Scientist: The target is a bacterial monooxygenase, or possibly one domain of it: MTRRVRVLVWHADLGAPEELLETYHQVSRKMAGTAGLLGNELLRSTTEPGTYVLISEWESLAAFRAWDVSDGHLVTVPLRRFRDPRRPGRPFDICEVDAAY

The starting antibody Fv is: VH: EVHLVESGGALVKPGGSLKLSCAASGFISNILSPSWVRQTPDKRLEWVATITFNGNYKYYPDSVKGQFTISRDNAKNTLYLQMSSLKSEDTAMYYCSIEDDYNKRYWGQGTSVTVSS VL: DVLMTQTPLSLPVSLGDQASISCKSSQSLLYIIDGNVLEWYLQKPGQSPKLLVYKVSKRASGVPDRFSGSGSGTDFTLKISRVEAEDLGTYYCFQQLWLLLAFGGGTKLEIK

The predicted pose of the binder on its target:
Amino acid sequence: MTRRVRVLVWHADLGAPEELLETYHQVSRKMAGTAGLLGNELLRSTTEPGTYVLISEWESLAAFRAWDVSDGHLVTVPLRRFRDPRRPGRPFDICEVDAAY
Amino acid sequence: EVHLVESGGALVKPGGSLKLSCAASGFISNILSPSWVRQTPDKRLEWVATITFNGNYKYYPDSVKGQFTISRDNAKNTLYLQMSSLKSEDTAMYYCSIEDDYNKRYWGQGTSVTVSS
Amino acid sequence: DVLMTQTPLSLPVSLGDQASISCKSSQSLLYIIDGNVLEWYLQKPGQSPKLLVYKVSKRASGVPDRFSGSGSGTDFTLKISRVEAEDLGTYYCFQQLWLLLAFGGGTKLEIK
């Protein structure tokens, strides 16, 4: 049974929250129509100032992996400098949807 | 094409200090996670420092924490490594290694540091 | 911190032999972002490291098909199907998780 996947990427605004948000919009518009992508959201942490989580949802782990290794993945490059440096080894997580209501 | 050139390596006595430089040139739009890596005489490669693109966060392994300081000058596209209290185990070829926005990693040719009495 | 354990440290061969080099990571490399799970480098004397294999199994440009990478999770292998003189040198596995870099201890491929 193929499970949906949520990919979480922590970001820091680095003192420039408007620039992060503008970059997110530009990248997300270019992501429109990506095979297997069900959508994405940018969440602002209410407890960690300057911290944001970009959550994307994919039809399957295989769909995410196919995109992640492709040239289509390069549209996300402008966001990479905002990856949360306070998480130096792992500013991301990849989760399968194990249950939902 | 990106070129990295390290400089500043020398023969120093134990307890001495050195500042290494790495100049980046060529066609590169951004540098995300510049790093210093050293190669000891036994050919081991060892990561020693990483700095974020804006210079605000710096990371070191425990082996050199408090001894080395990485820094950068973005206007000059130059990466630095300040080394202090040098010991014989710090003898190595020091390489800079730079990742661009596209996860392409570049290496310099190295600069030699020898710590010997 | 990720620890990369590489074996053997020295691999004497005759030209034309098959060679196999193992790399083990202290943390699973499954499910990472950017597709750069594990890389293999060759360093010849007097040179900086050169990329051979990236994303576990993809050969870098200009790398002959006698090089193959495989593995998943914590266990990875580089194989050379027929060793040639230009293949001699020291091989390293490498991993980067965002800001942290880790190298295997190296394997010197040398003539018996």

Where does it sit?

Colleague: Across a helical stretch including Arg65, Asp68, Val77, Arg80 and Arg81, strand residues such as Val9 and Phe92, and a proline-rich loop from Arg83 to Pro91. Numbering is sequential along each chain. Binder residues carry VH or VL, and all others are the target's. Every structure and binding effect here is computed, not measured.

Scientist: What does VH p.Phe53Tyr + VL p.Leu100Phe do?

Colleague: Predicted affinity is about unchanged, so the start remains the current lead. In CDR-H2, VH Tyr53 keeps the contact with Arg81 but loses Leu14. In CDR-L3, VL Phe100 lies against Pro88 and Gly89 as leucine does, suggesting room for a larger nonpolar group.

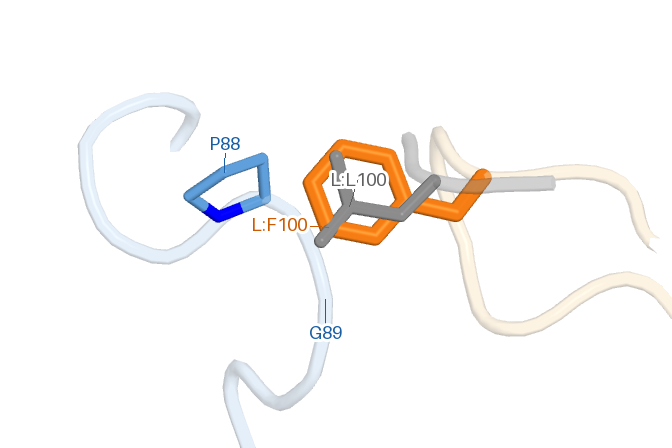
VL p.Leu100Phe beside Pro88 and Gly89, with old side chains gray, new ones orange and target residues blue. In every panel, a dashed line is a polar contact in that particular model; some don't hold up in repeat predictions, and the text doesn't count them.

Scientist: And VH p.Tyr57Phe + VL p.Lys55Leu?

Colleague: Predicted affinity holds level. VH Phe57 still rests against Pro85 and Arg86, so the hydroxyl looks dispensable. In CDR-L2, VL Leu55 gives up only a faint contact with Val69. Neither mutation is kept.

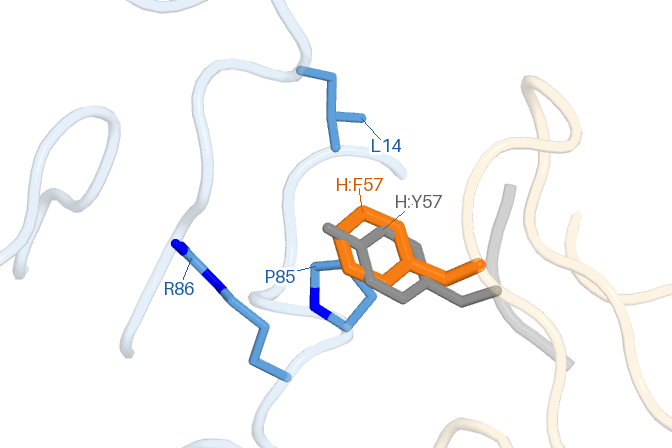
VH p.Tyr57Phe with Leu14, Pro85 and Arg86.

Scientist: What about VH p.Asn54Thr + VL p.Lys58Arg?

Colleague: Predicted affinity decreases, and the pair is dropped. VH Thr54 loses a light touch on Leu14, while VL Arg58 grazes Val69 as lysine does. The antibody also repositions, parting VH Tyr57 from Arg86 and VL Leu99 from Pro85. That looser hold on the loop may be the cost.

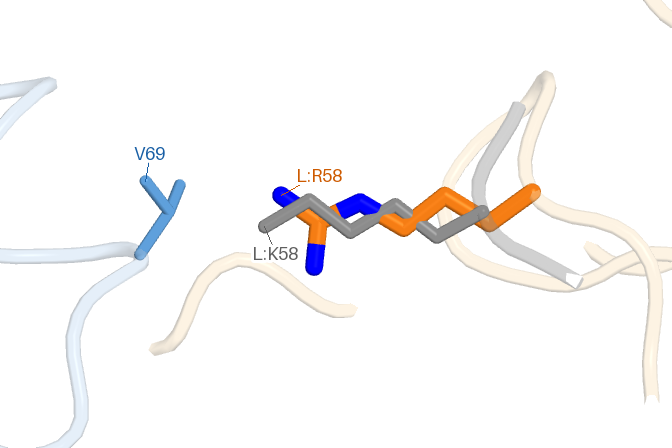
VL p.Lys58Arg near Val69.

Scientist: How does VL p.Tyr31Leu + VL p.Ile33Arg fare?

Colleague: Predicted affinity decreases sharply, and the candidate cannot be placed reliably on the target. In the current lead's CDR-L1, VL Tyr31 meets Arg65, and VL Ile33 nestles against Val9, Arg83 and Phe92. A positive charge plausibly suits that greasy, arginine-flanked patch poorly, though losing the ring could also matter.

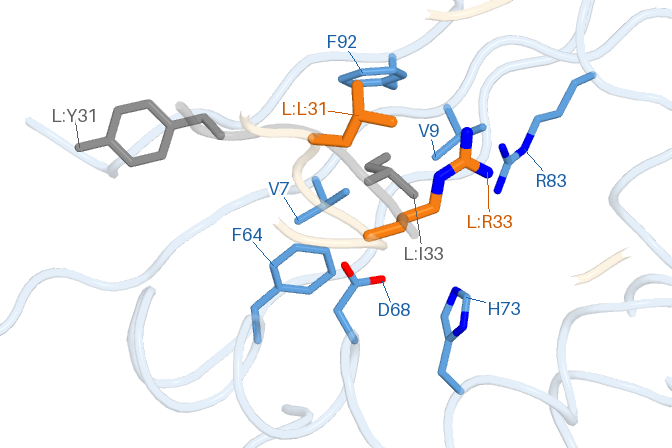
VL p.Tyr31Leu + VL p.Ile33Arg laid onto the earlier pose, near Val9, Asp68, Arg83 and Phe92.

Scientist: Take VH p.Asn103Gly + VL p.Leu100Thr.

Colleague: There is no real change in predicted affinity, so the current lead stays. In CDR-H3, VH Gly103 cannot make asparagine's hydrogen bond to Arg80, and VL Thr100 only brushes Pro88, leaving Gly89. New contacts with Leu14 and Phe64 elsewhere may compensate.

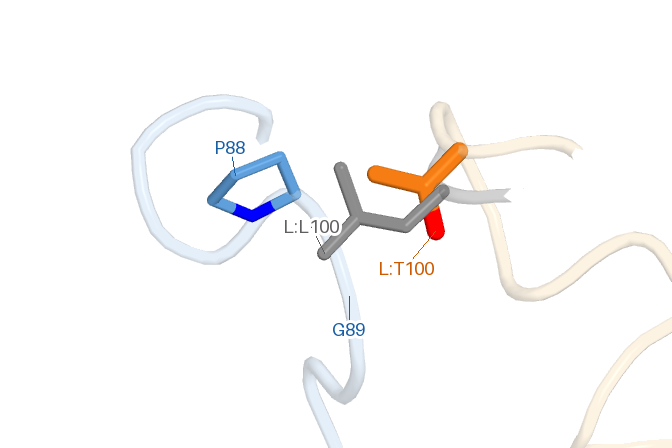
VL p.Leu100Thr beside Pro88 and Gly89.

Scientist: What happens with VH p.Ile28Thr + VL p.Ile32Ser?

Colleague: Predicted affinity increases greatly, and this becomes the current lead. VH position 28, in CDR-H1, is off the interface either way. VL Ile32 leans on Phe92, whereas serine lightly skims Arg65, Asp68, Phe92 and Ile94. A small polar residue may fit this partly charged spot better, but the contacts don't explain so large a gain.

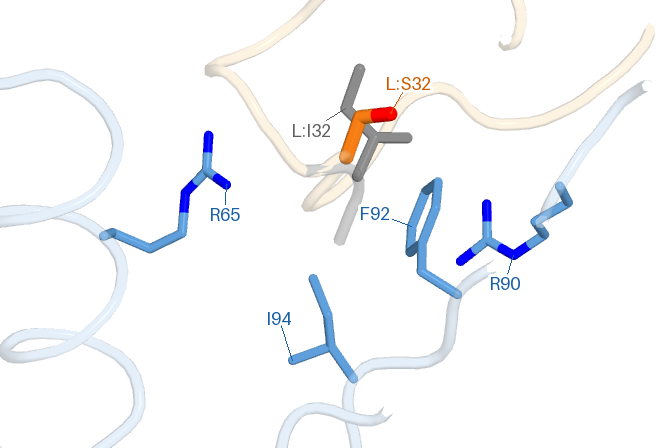
VL p.Ile32Ser with Arg65, Arg90, Phe92 and Ile94.

Scientist: Building on that, VH p.Glu99Asp + VL p.Leu30Gln?

Colleague: Predicted affinity stays about the same, and neither is adopted. Both original residues lack a lasting target contact, as does VH Asp99. VL Gln30 adds a backbone hydrogen bond to Arg65, and VH Asp101 forms a salt bridge with Arg80. However, VH Asn103 loses its bond to Arg80, so gains and losses may cancel.

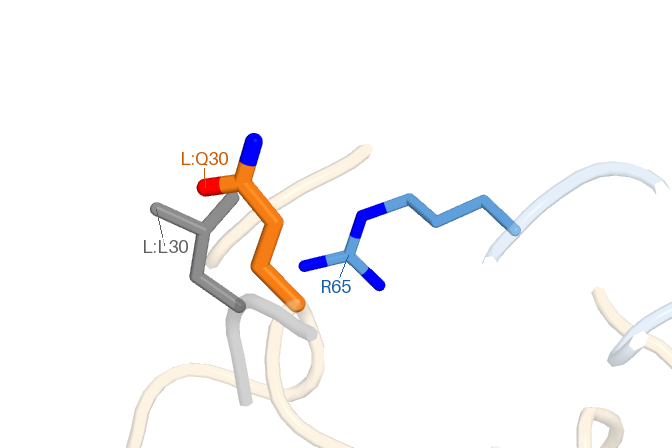
VL p.Leu30Gln beside Arg65.

Scientist: And VH p.Tyr57Arg + VL p.Ser32Gly?

Colleague: A large decrease in predicted affinity rules it out. VH Arg57 loses the ring's contact with Pro85 and brings its positive charge near Arg86, where repulsion is likely. VL Gly32 retains only faint contacts with Asp68 and Phe92, and may also loosen its loop.

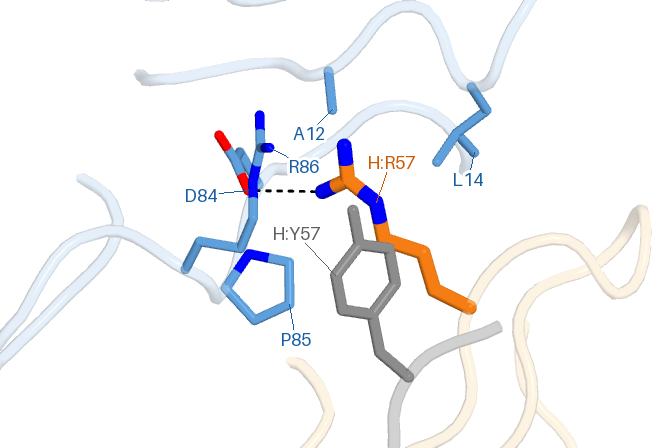
VH p.Tyr57Arg with Leu14, Asp84, Pro85 and Arg86.

Scientist: What of VH p.Leu32Asn + VH p.Tyr59Phe?

Colleague: Predicted affinity decreases steeply, so the current lead stands. VH Leu32 lies along Arg80 and Arg81, whose long stems offer nonpolar surface, but asparagine hardly reaches Arg81. VH Phe59 touches Pro85, yet lacks the hydroxyl that bonds to its backbone and loses Pro88. The antibody settles differently, and either loss could be responsible.

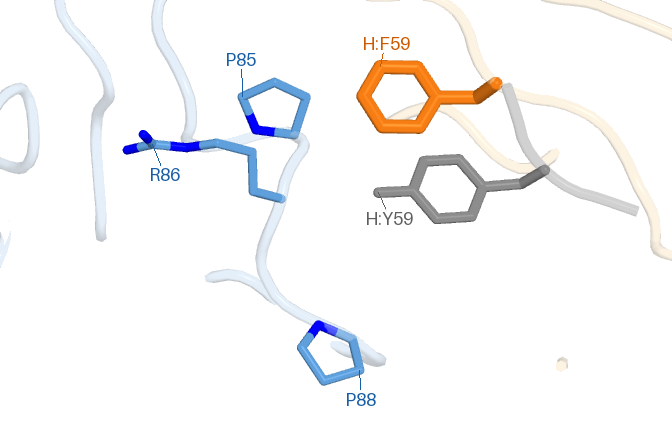
VH p.Tyr59Phe with Pro85, Arg86 and Pro88.

Scientist: How about VH p.Tyr59Ala + VL p.Tyr31Asp?

Colleague: Again predicted affinity decreases heavily, and both are discarded. VH Ala59 gives up the Pro85 hydrogen bond and the Pro88 contact. VL Asp31 trades tyrosine's packing against Leu61 and Arg65 for glancing contacts with Arg90, Phe92 and Ile94. Neither short side chain seems able to replace a ring's broad surface.

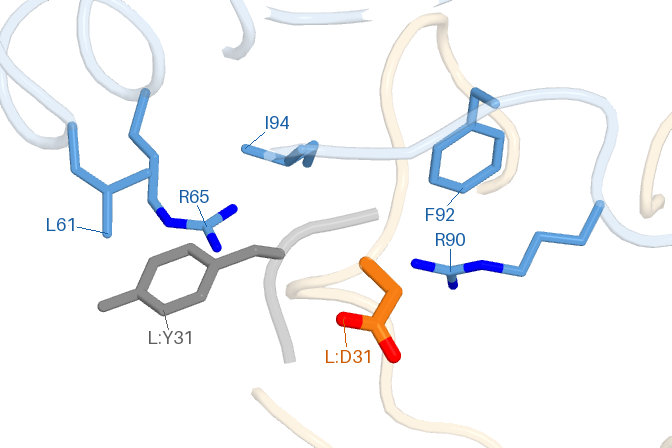
VL p.Tyr31Asp with Leu61, Arg65, Arg90, Phe92 and Ile94.

Scientist: Consider VH p.Asp101Phe + VL p.Leu97Tyr.

Colleague: This candidate's predicted affinity decreases, so it is set aside. VH Phe101 keeps the backbone bond to Arg80 but moves from Val77 to Arg81, which VH Leu32 then loses. The ring may be displacing a useful neighbor and removes a charge suited to these arginines. VL Tyr97 meets Gly89 just as leucine does.

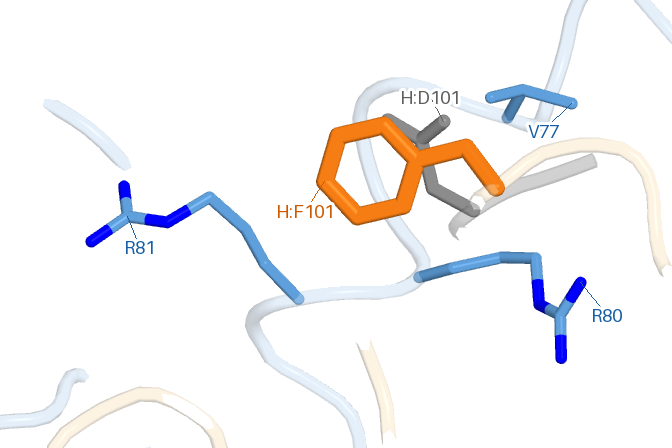
VH p.Asp101Phe with Val77, Arg80 and Arg81.

Scientist: And VH p.Tyr102Asp + VL p.Asn36Gln?

Colleague: The decrease in predicted affinity is large, leaving the current lead in place. VH Tyr102 covers Val77, whereas aspartate loses that contact and sits near the like-charged Asp71. VL position 36 stays clear of the target, making the VH mutation the likelier cause.

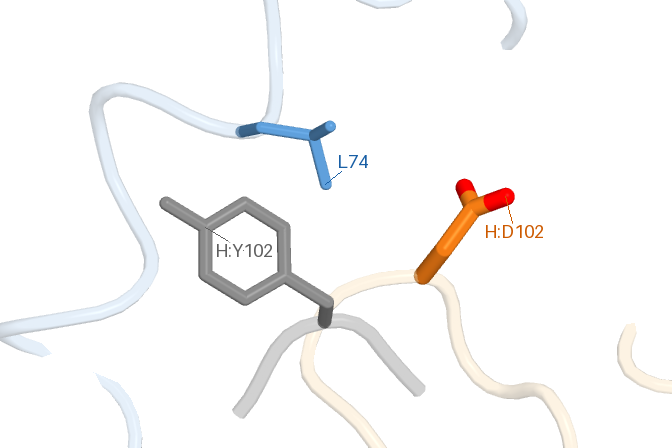
VH p.Tyr102Asp near Leu74, with the old binder laid onto the new pose.

Scientist: What comes of VH p.Phe53Tyr + VH p.Asn54His?

Colleague: Predicted affinity decreases markedly, and neither is retained. VH His54 presses on Leu14, which asparagine only grazes, but VH Tyr53 loses both Leu14 and Arg81. VH Asp101 also loses its backbone bond to Arg80. That tyrosine is tolerated in an earlier candidate, so the histidine or the combination is suspect.

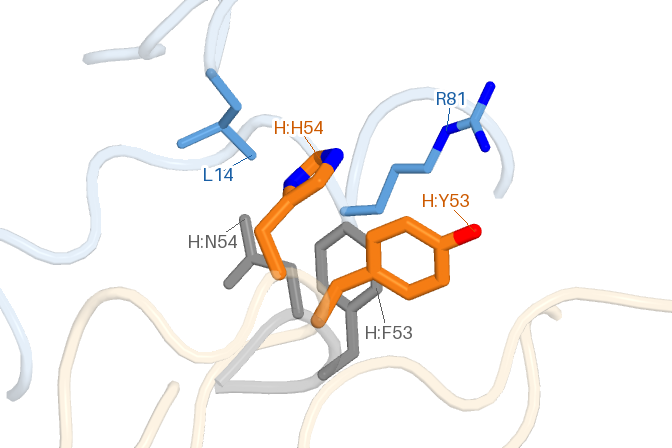
VH p.Phe53Tyr + VH p.Asn54His with Leu14 and Arg81.

Scientist: What about VH p.Pro34Met + VL p.Leu100Ile?

Colleague: Predicted affinity increases, making this the current lead. VL Ile100 preserves the contacts with Pro88 and Gly89, and VH position 34 stays off the target. Elsewhere, backbone hydrogen bonds link VH Ile31 to Arg81 and VL Asp34 to His73, while VH Tyr102 reaches Leu74. Replacing proline may let CDR-H1 adjust, though neither mutation is tested alone.

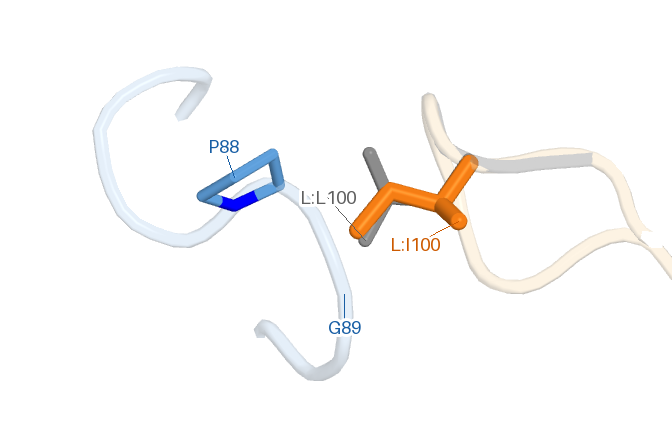
VL p.Leu100Ile beside Pro88 and Gly89.

Scientist: From there, VL p.Ile33Ser + VL p.Gly35Lys?

Colleague: Predicted affinity decreases substantially, so both are rejected. VL Ser33 abandons Val9, Arg83 and Phe92, and VL Lys35 loses glycine's backbone bond to Asp68. Serine is probably too small and polar for that patch, and glycine may allow a turn that lysine resists.

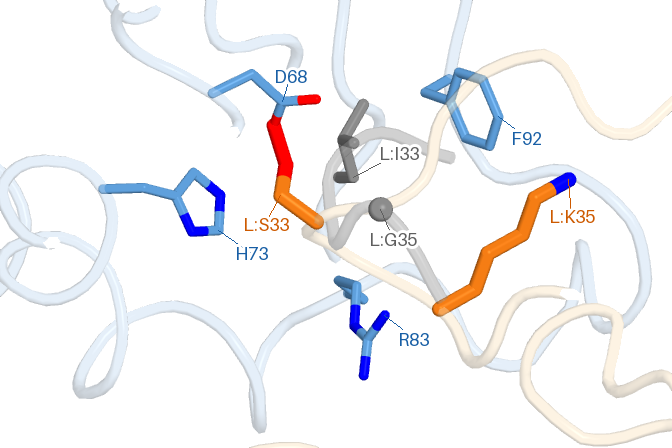
VL p.Ile33Ser + VL p.Gly35Lys with Asp68, His73, Arg83 and Phe92, the old binder laid onto the new pose.

Scientist: And VH p.Asp101Gln + VL p.Ile100Lys?

Colleague: Predicted affinity decreases by a wide margin, and the current lead holds. VH Gln101 maintains the Val77 contact and the backbone bond to Arg80, but loses the negative charge. VL Lys100 leaves Pro88 and Gly89, and VH Tyr59 also releases Pro88. Both mutations make the binder more positive, plausibly unwelcome at this arginine-rich site.

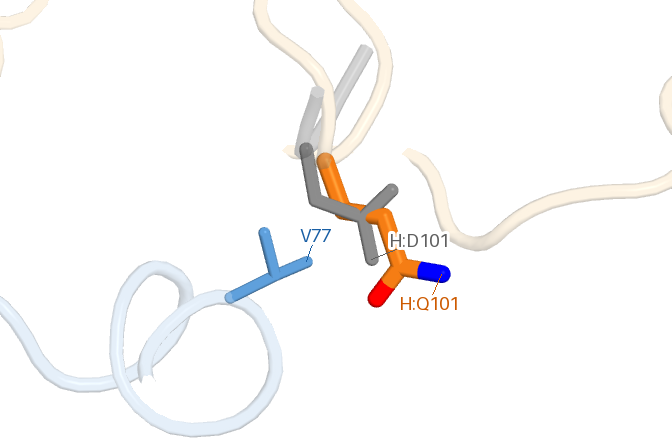
VH p.Asp101Gln beside Val77.

Scientist: How does VL p.Tyr31Trp + VL p.Asp34Asn compare?

Colleague: Predicted affinity is essentially level, so it isn't carried forward. VL Trp31 extends beyond Arg65 to Phe64, Asp68 and Ile94. VL Asn34 touches Phe92 but forfeits the salt bridges to Arg80 and Arg83 and backbone bonds to Asp68 and His73. The broader ring may offset those losses.

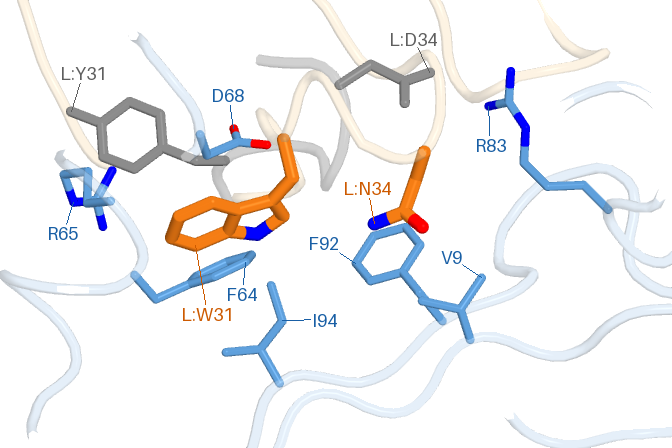
VL p.Tyr31Trp + VL p.Asp34Asn with Phe64, Arg65, Asp68, Arg83, Phe92 and Ile94.

Scientist: And VL p.Asn36Lys + VL p.Val37Asn?

Colleague: Predicted affinity increases, giving a new current lead. Neither CDR-L1 position holds a target contact before or after, so the effect is presumably indirect. VL Lys55 gains a hydrogen bond to the Val69 backbone, VL Ile100 bonds backbone to backbone with Pro88, and VL Leu97 moves from Gly89 to Phe92.

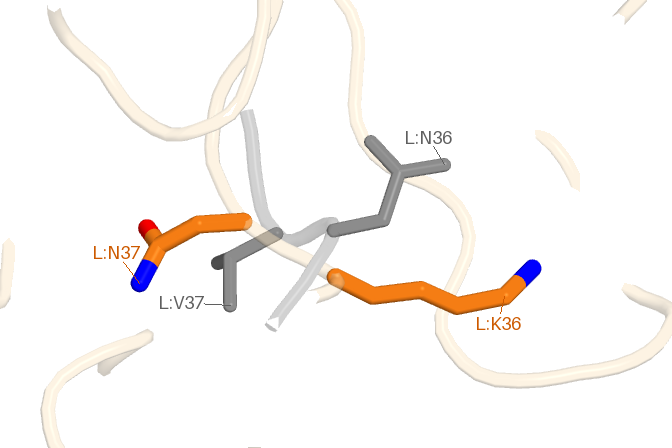
VL p.Asn36Lys + VL p.Val37Asn, with no target residue close enough to draw.

Scientist: Which design is best overall?

Colleague: That one, with a confidently modelled interface and predicted affinity far above the start. It carries VH p.Ile28Thr + VH p.Pro34Met + VL p.Ile32Ser + VL p.Asn36Lys + VL p.Val37Asn + VL p.Leu100Ile.

Its sequence is: VH: EVHLVESGGALVKPGGSLKLSCAASGFTSNILSMSWVRQTPDKRLEWVATITFNGNYKYYPDSVKGQFTISRDNAKNTLYLQMSSLKSEDTAMYYCSIEDDYNKRYWGQGTSVTVSS VL: DVLMTQTPLSLPVSLGDQASISCKSSQSLLYSIDGKNLEWYLQKPGQSPKLLVYKVSKRASGVPDRFSGSGSGTDFTLKISRVEAEDLGTYYCFQQLWLILAFGGGTKLEIK

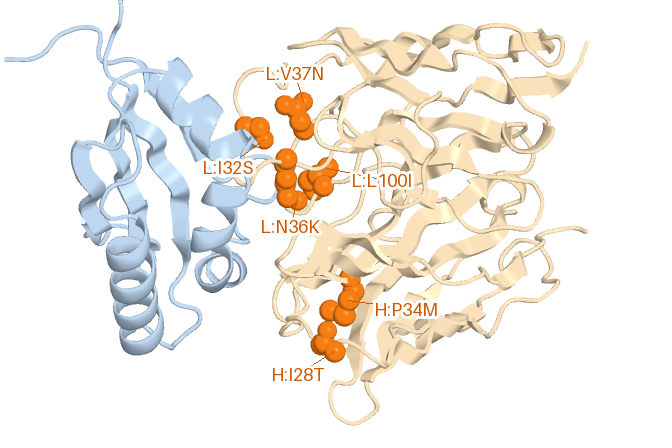
The final complex, target pale blue and binder pale orange, with side chains differing from the start as orange spheres.

Scientist: So what does this target want?

Colleague: Mutations come in pairs, so individual preferences are inferences. Along the proline-rich loop, the predictions favor a ring at VH 57, tyrosine at VH 59, VL Trp98 and VL Leu99 against Pro88, and an uncharged residue such as isoleucine at VL 100.

Around Val77, Arg80 and Arg81, they favor VH Leu32, VH Phe53, VH Asp101 and VH Tyr102. In CDR-L1, they favor an aromatic at VL 31, serine at VL 32, isoleucine at VL 33 against Val9 and Phe92, and glycine at VL 35. VL Asp34 pairs with Arg80 and Arg83, though asparagine is tolerated alongside VL Trp31.

They disfavor positive charge at VH 57, VL 33 or VL 100, negative charge near Asp71, and shrinking the rings at VH 59 or VL 31. Positions just outside the interface deserve attention too, since every predicted gain includes a mutation there.